# An antibody Fv against a NERD domain-containing protein

The starting design is an antibody Fv whose heavy and light chains both rest on the target, a NERD domain-containing protein from Verrucomicrobiota.

Target: MVIESIRQFNHAVPFVPYEIHMASGEHYDVPHPDFISISPRGSFVVVIDAKERPHHLNALLIERATLLNGQKRRRLRKRP

Starting design: VH: QVQLQESGPGLVKPSETLSLTCTVSGFSISNDAWHWVRQAPGKGLEWLGVIIFYAGPRYNTPFTSRLTISVDTSKNQFSLKLSSVTAADTAVYYCARSEQRVIEHWGQGTLVTVSS VL: EIVLTQSPDFQSVTPKEKVTITCRASQSVVFLLHWYQQKPDQSPKLLIKHGSEKASGIPSRFSGSGSGTDFTLTINSLEAEDAATYYCQQSLYLPYTFGQGTKLEIK

Predicted complex (target, then binder):
Amino acid sequence: MVIESIRQFNHAVPFVPYEIHMASGEHYDVPHPDFISISPRGSFVVVIDAKERPHHLNALLIERATLLNGQKRRRLRKRP
Amino acid sequence: QVQLQESGPGLVKPSETLSLTCTVSGFSISNDAWHWVRQAPGKGLEWLGVIIFYAGPRYNTPFTSRLTISVDTSKNQFSLKLSSVTAADTAVYYCARSEQRVIEHWGQGTLVTVSS
Amino acid sequence: EIVLTQSPDFQSVTPKEKVTITCRASQSVVFLLHWYQQKPDQSPKLLIKHGSEKASGIPSRFSGSGSGTDFTLTINSLEAEDAATYYCQQSLYLPYTFGQGTKLEIK
Repeated sequence: MVIESIRQFNHAVPFVPYEIHMASGEHYDVPHPDFISISPRGSFVVVIDAKERPHHLNALLIERATLLNGQKRRRLRKRP
Repeated sequence: QVQLQESGPGLVKPSETLSLTCTVSGFSISNDAWHWVRQAPGKGLEWLGVIIFYAGPRYNTPFTSRLTISVDTSKNQFSLKLSSVTAADTAVYYCARSEQRVIEHWGQGTLVTVSS
Repeated sequence: EIVLTQSPDFQSVTPKEKVTITCRASQSVVFLLHWYQQKPDQSPKLLIKHGSEKASGIPSRFSGSGSGTDFTLTINSLEAEDAATYYCQQSLYLPYTFGQGTKLEIK
């Protein structure tokens, strides 16, 4: 299940930034574990964007999670 | 097992700068978020700020002009500097580690007294 | 800033009784509300995260419930070692904020 992959990505050592892709076509970047929280039953996810705005995502609508390549990782550093 | 240990002077004179260091073992400081929280004697907990490697620090509003949180990755340490202190800054200062926006690990705390 | 208001501020309790502490947030924190126990002269200790998830090693008598603005910490059979101050804390919005604390004493 995609939520279990997200759990594994959040605990990776070293952490690797990733994107969450929604069935709608939107995506959300997770540059560091402090920008994501998973609800107790895994039914939804809160992602915090670079402007500290929370996004409440339905876990059933998450299509995939994809580790970011080196170019995208560099783009996410030092955002604010 | 992760461990956080605060260190620094326990006595600071008014108007001077309070400076503390947190030494982290068991985790790389680049992987999580690192907090300072304080507690005045007999009072509640007050969040001071956080530093996230690569994302930089975030400070509680009353402290934005006086507080600096920084990281030394080569020593696996992060630090707090609070300028222009008064007696109101007397407190136990805790460093802490969070994962996924949950503070799970705390240092033992260090009392800093601001007195002439 | 999110204000967290705990109730009660103080409670003296007989062992084996059930204790309920509430935390009300000034606006929704969804599920990002956590509970800490602090004994005298000790660091805070995480009890419950995300409203209802027990932290590792926390006894089964502790439970948490709620979401949005209203959260509850329950101790289902108070033990003498549970004498402490309890804090709720939210981490949805910066700055992180704590409730004012609830002090439990044992009769």

Numbering is sequential along each chain and follows no antibody scheme. The heavy loops gather around the target's H32–F35 loop and reach its helical N10 and H11. The light loops lie across target S37–P40 and the strand residues F44, V46, P54 and H56.

All structures and outcomes here are computed, and none is measured. Each step edits the template, meaning the best design so far.

## The acidic patch and its surroundings

Step 1. Light Y96 only grazes target D34. What does Y96->R do?

Result: The edit is predicted to be helpful and enters the template. Arginine forms a salt bridge with target D34, so a positive charge probably suits this spot better than an aromatic ring.

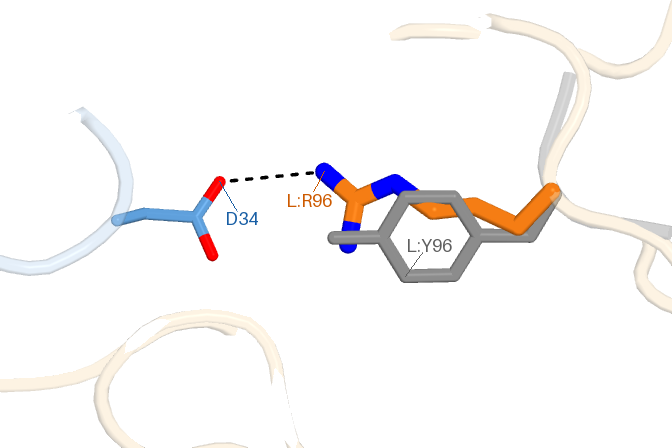
Light Y96->R beside target D34, with the old side chain gray, the new one orange and the target blue. Here and below, any dashes link polar atoms that lie close in one sampled model; some don't hold up in repeat predictions, and the text doesn't count them.

Step 2. The backbone of heavy N31 hydrogen-bonds to target H32, and light V30 brushes target H56. How does heavy N31->Y + light V30->N fare?

Result: The pair is predicted to be very harmful and is dropped. Tyrosine lies against target P14 but loses the backbone bond, while asparagine hydrogen-bonds to target H56. The ring's bulk or the loss of nonpolar valine could be responsible.

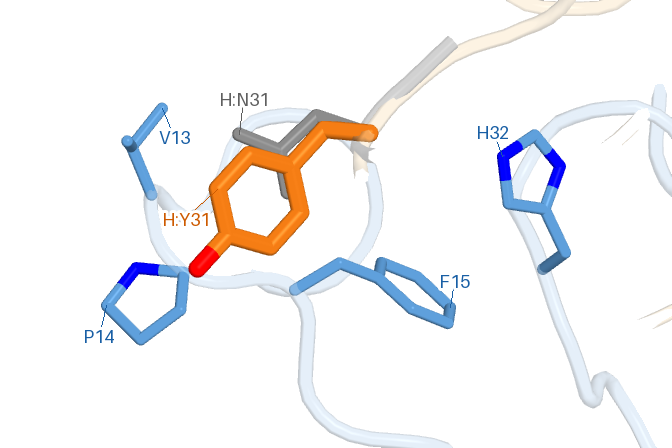
Heavy N31->Y with target V13, P14, F15 and H32.

Step 3. Heavy R58 forms a salt bridge with target E52, and light L92 rests on target P54. What about heavy R58->K + light L92->V?

Result: A harmful effect is predicted, so the template stands. Valine still meets target P54, but lysine hardly reaches E52, and heavy N31 and A55 lose contacts. The missing salt bridge is a plausible cause, though neither edit is tried alone.

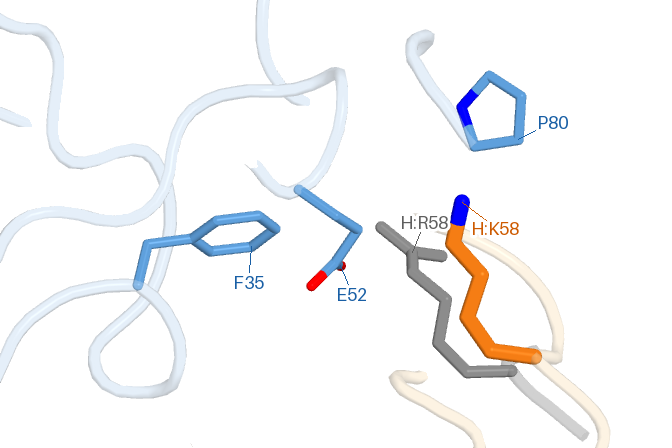
Heavy R58->K with target F35, E52 and P80.

## Around target H32 and P40

Step 4. Heavy D32 bonds to target H32 through its backbone, while heavy F53 has no lasting target contact. What follows from heavy D32->G + F53->Y?

Result: These edits are predicted to be harmless but bring no clear gain, so they are not kept. Glycine retains the bond, which needs no side chain, and tyrosine finds no partner. Heavy S98 gains a hydrogen bond as heavy N31 loses one.

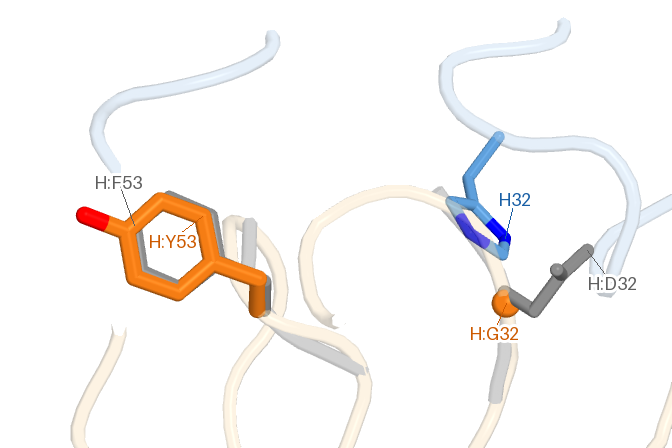
Heavy D32->G + F53->Y with target H32.

Step 5. Light S52 just reaches target P40. Does S52->G matter?

Result: The prediction is neutral, and the template stays. Glycine loses that contact, light H50 leaves target P40, and heavy Q100 loses two hydrogen bonds. The contacts do not explain why this costs so little.

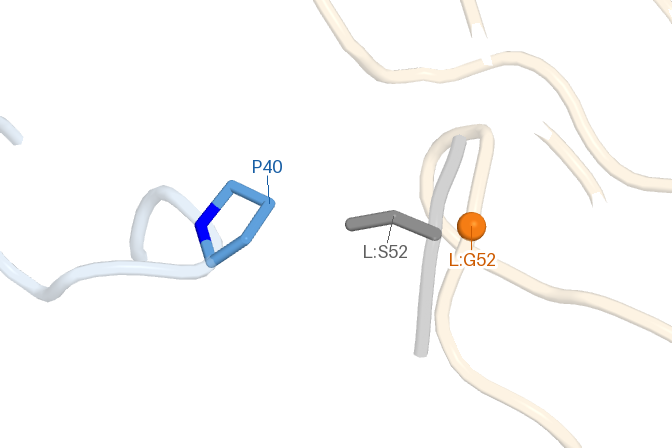
Light S52->G with target P40.

Step 6. Light L32 sits against target S37 and V46, and light H50 against target P40. How does light L32->N + H50->F compare?

Result: Predicted to be harmful, the pair is discarded. Phenylalanine stays on target P40, while asparagine hydrogen-bonds to S37 but leaves V46. Heavy Q100 loses the same bonds as in step 5, so the lost hydrophobic packing is a likelier cause.

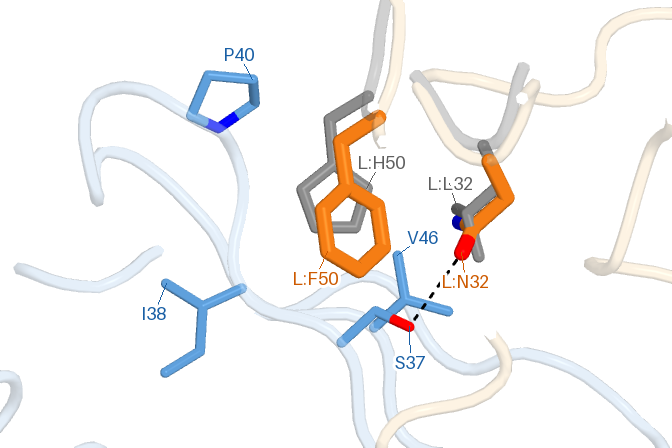
Light L32->N + H50->F with target S37, I38, P40 and V46.

## The target's H32–F35 loop and the rim

Step 7. Heavy R101 lies against target D34 and I48, forming a salt bridge with D34 and a hydrogen bond to its backbone. What does R101->G do?

Result: It is predicted to be very harmful, and arginine stays. The variant cannot be placed reliably on the target, which suggests that this side chain anchors the interface.

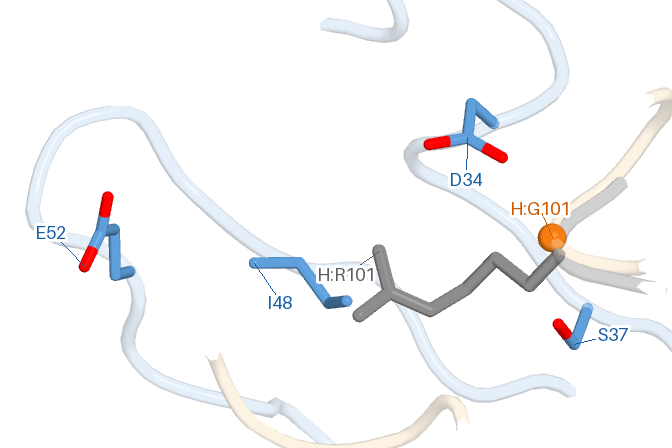
Heavy R101->G with target D34, S37, I48 and E52.

Step 8. Heavy A33 touches target D34, and light Y93 touches target P54. What happens with heavy A33->G + light Y93->G?

Result: The change is predicted to be harmless, though it is not adopted. Both contacts vanish, along with a heavy Q100 backbone bond, so they probably contribute little.

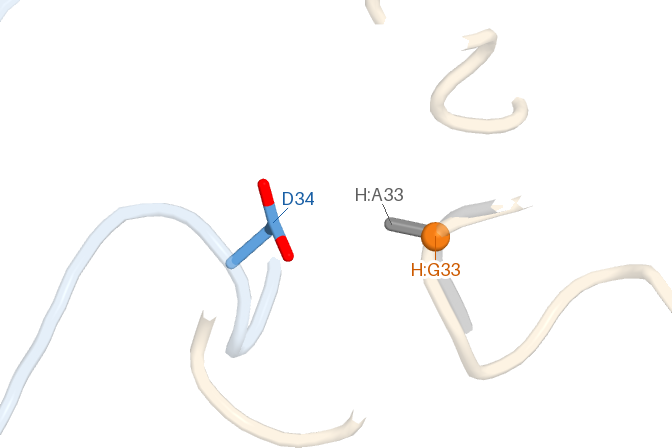
Heavy A33->G with target D34.

Step 9. Heavy S30 skims target H32, and light E53 leans on target P40. What comes of heavy S30->T + light E53->D?

Result: The combination is predicted to be harmful and is set aside. Aspartate keeps touching target P40, but threonine has no steady contact and heavy N31 loses its bond to target H32. Step 4 tolerates losing that bond, so the cause is unclear.

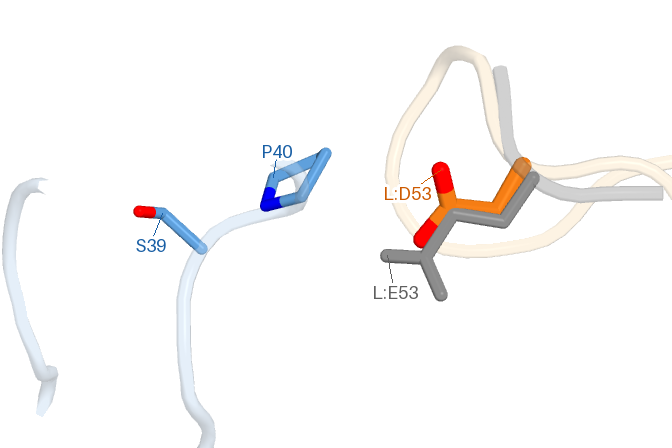
Light E53->D with target S39 and P40.

Step 10. Heavy I52 nestles against target H32, D34 and F35. How does I52->Y fare?

Result: Tyrosine is predicted to be harmful, so isoleucine remains. The ring meets the same residues, but heavy Q100 trades its contacts with target N10 and S37 for a bond to D34. The added bulk may shift the neighboring loop.

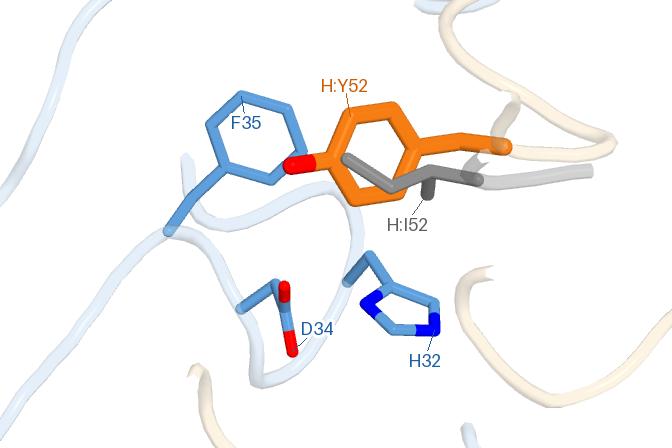
Heavy I52->Y with target H32, D34 and F35.

Step 11. Heavy A55 contacts target F35, and light V30 brushes target H56. What about heavy A55->F + light V30->N?

Result: Together they are predicted to be harmful, and neither is kept. Phenylalanine spreads over target P31, H32, F35, L76, R77 and R79, while asparagine only grazes F44, V46 and H56. Light V30->N also appears in step 2, making it a suspect, but the large ring may share the blame.

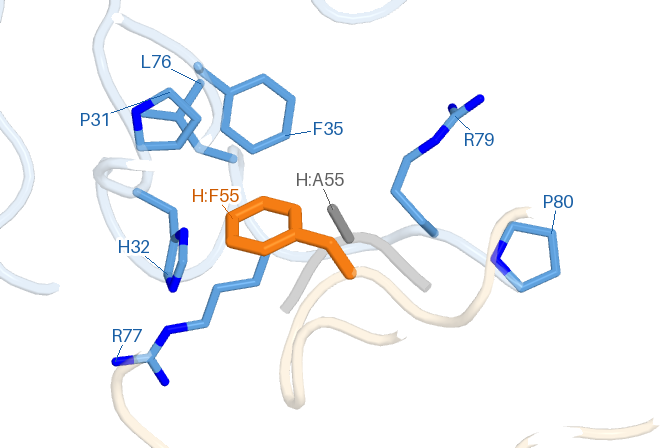
Heavy A55->F with target P31, H32, F35, L76, R77 and R79.

Step 12. Heavy R101 holds target D34 by charge and hydrogen bonding, and touches I48. What does R101->K do?

Result: Lysine is predicted to be very harmful and is rejected. It still touches target D34 and bonds to it through its own backbone, but loses the salt bridge, the bond to the target backbone and the I48 contact. Arginine's reach and flat, multi-donor tip seem to matter beyond charge alone.

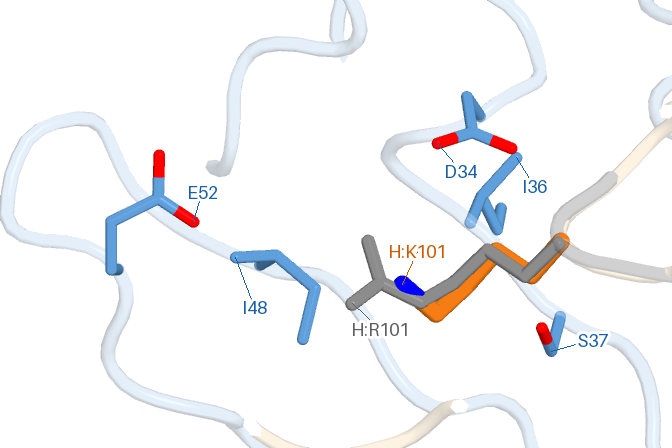
Heavy R101->K with target D34, I36, S37, I48 and E52.

Step 13. The backbone of heavy D32 bonds to target H32, and heavy A55 contacts target F35. How does heavy D32->G + A55->L compare?

Result: The pair is predicted to be helpful, and both edits join the template. Leucine covers target P31 and F35, glycine only skims H32, and heavy Y54 gains contacts with target P31 and H32. Better hydrophobic filling is a likely reason, though glycine's flexibility may also contribute.

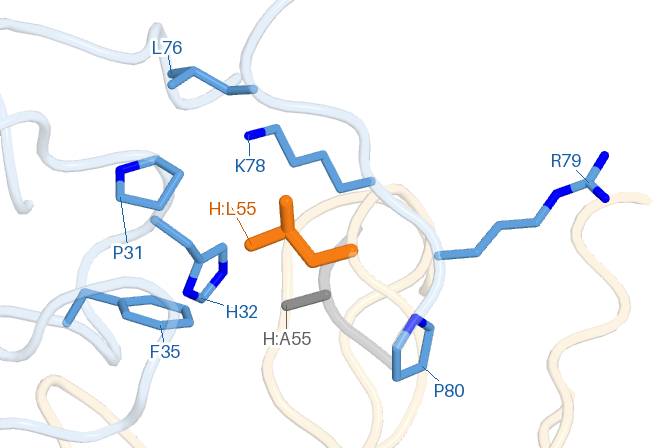
Heavy A55->L with target P31, H32, F35 and L76.

## The target helix and strand face

Step 14. In the current template, heavy E99 has no stable target contact. What follows from E99->Y?

Result: A helpful effect is predicted, and tyrosine is carried forward. It lies against target N10, H11 and P33, hydrogen-bonding to H11 and the N10 backbone. Some contacts elsewhere shift, but a ring with a polar tip seems to suit this mixed surface.

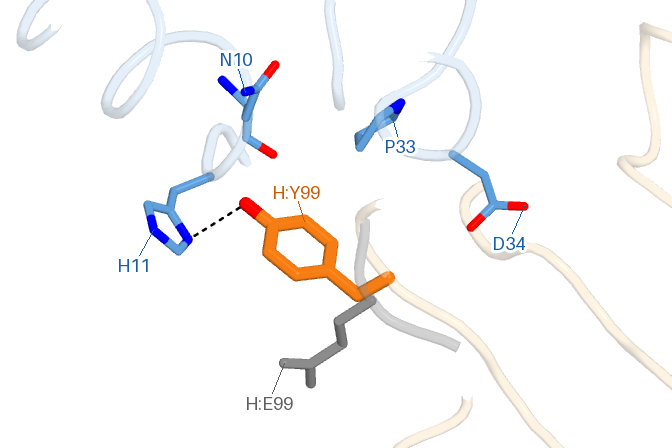
Heavy E99->Y with target N10, H11, P33 and D34.

Step 15. Heavy N31 bonds to target H32 through its backbone. Does N31->D matter?

Result: Aspartate is predicted to be harmless, and the template is unchanged. It touches target P14 and keeps the bond, probably because it is close to asparagine in size.

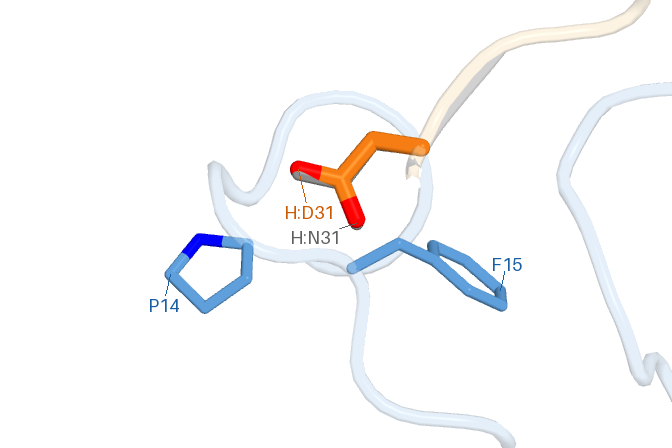
Heavy N31->D with target P14 and F15.

Step 16. Light F31 covers target S37–P40 and V46. What happens with F31->L?

Result: The swap is predicted to be harmless but is not taken up. Leucine meets target S39 and F44, and light V30 leaves target H56. A smaller hydrophobic side chain apparently suffices.

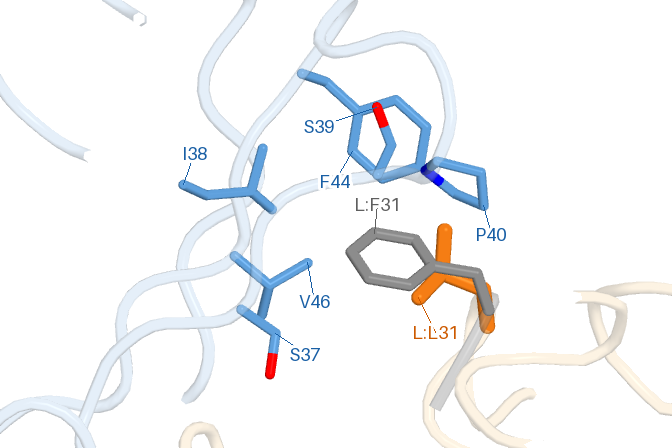
Light F31->L with target S37–P40, F44 and V46.

Step 17. Light V30 rests on target H56, and light L92 on target P54. What comes of light V30->H + L92->I?

Result: This pair is predicted to be helpful and enters the template. Histidine both touches and hydrogen-bonds to target H56, while isoleucine reaches V46 as well as P54. Light F31 slips off target P40. Either new interaction could explain the gain.

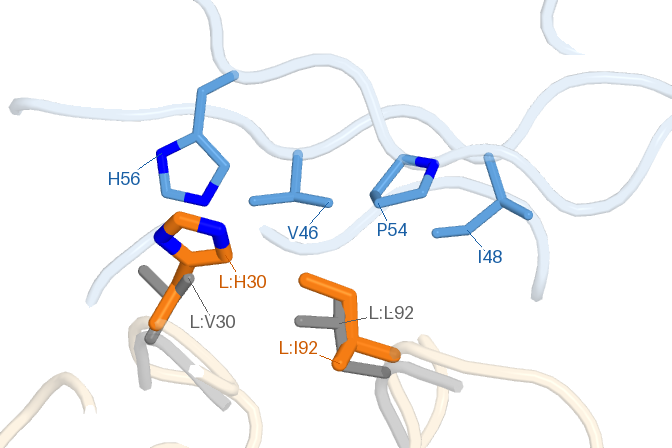
Light V30->H + L92->I with target V46, I48, P54 and H56.

## The whole interface

The best design carries heavy D32->G + A55->L + E99->Y and light V30->H + L92->I + Y96->R. It is predicted to be far better than the start, with a confidently modelled interface.

Final design: VH: QVQLQESGPGLVKPSETLSLTCTVSGFSISNGAWHWVRQAPGKGLEWLGVIIFYLGPRYNTPFTSRLTISVDTSKNQFSLKLSSVTAADTAVYYCARSYQRVIEHWGQGTLVTVSS VL: EIVLTQSPDFQSVTPKEKVTITCRASQSVHFLLHWYQQKPDQSPKLLIKHGSEKASGIPSRFSGSGSGTDFTLTINSLEAEDAATYYCQQSIYLPRTFGQGTKLEIK

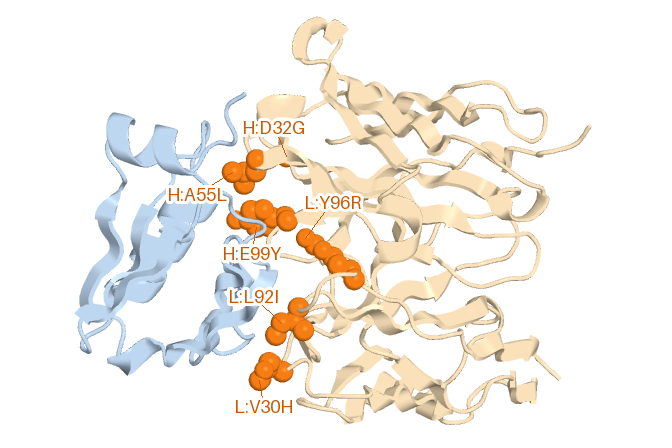
The final complex, with the target pale blue, the binder pale orange and the side chains that differ from the start as orange spheres.

The predictions favor arginines at heavy 101 and light 96, facing the target's acidic patch. In the final model, light R96 forms the salt bridge with target D34, while heavy R101 hydrogen-bonds to D34 and joins heavy R58 in pairing with target E52.

Around this core, they favor tyrosine at heavy 99 and isoleucine over tyrosine at heavy 52. Paired edits point, less certainly, to leucine at heavy 55 and light 32, isoleucine at light 92 and histidine at light 30. Heavy 33 and light 31, 52 and 93 tolerate smaller side chains.

The predictions argue most clearly against replacing heavy R101, even with lysine. They also suggest avoiding lysine at heavy 58, tyrosine at heavy 31, and asparagine at light 30 or 32, beside the target's hydrophobic strand face.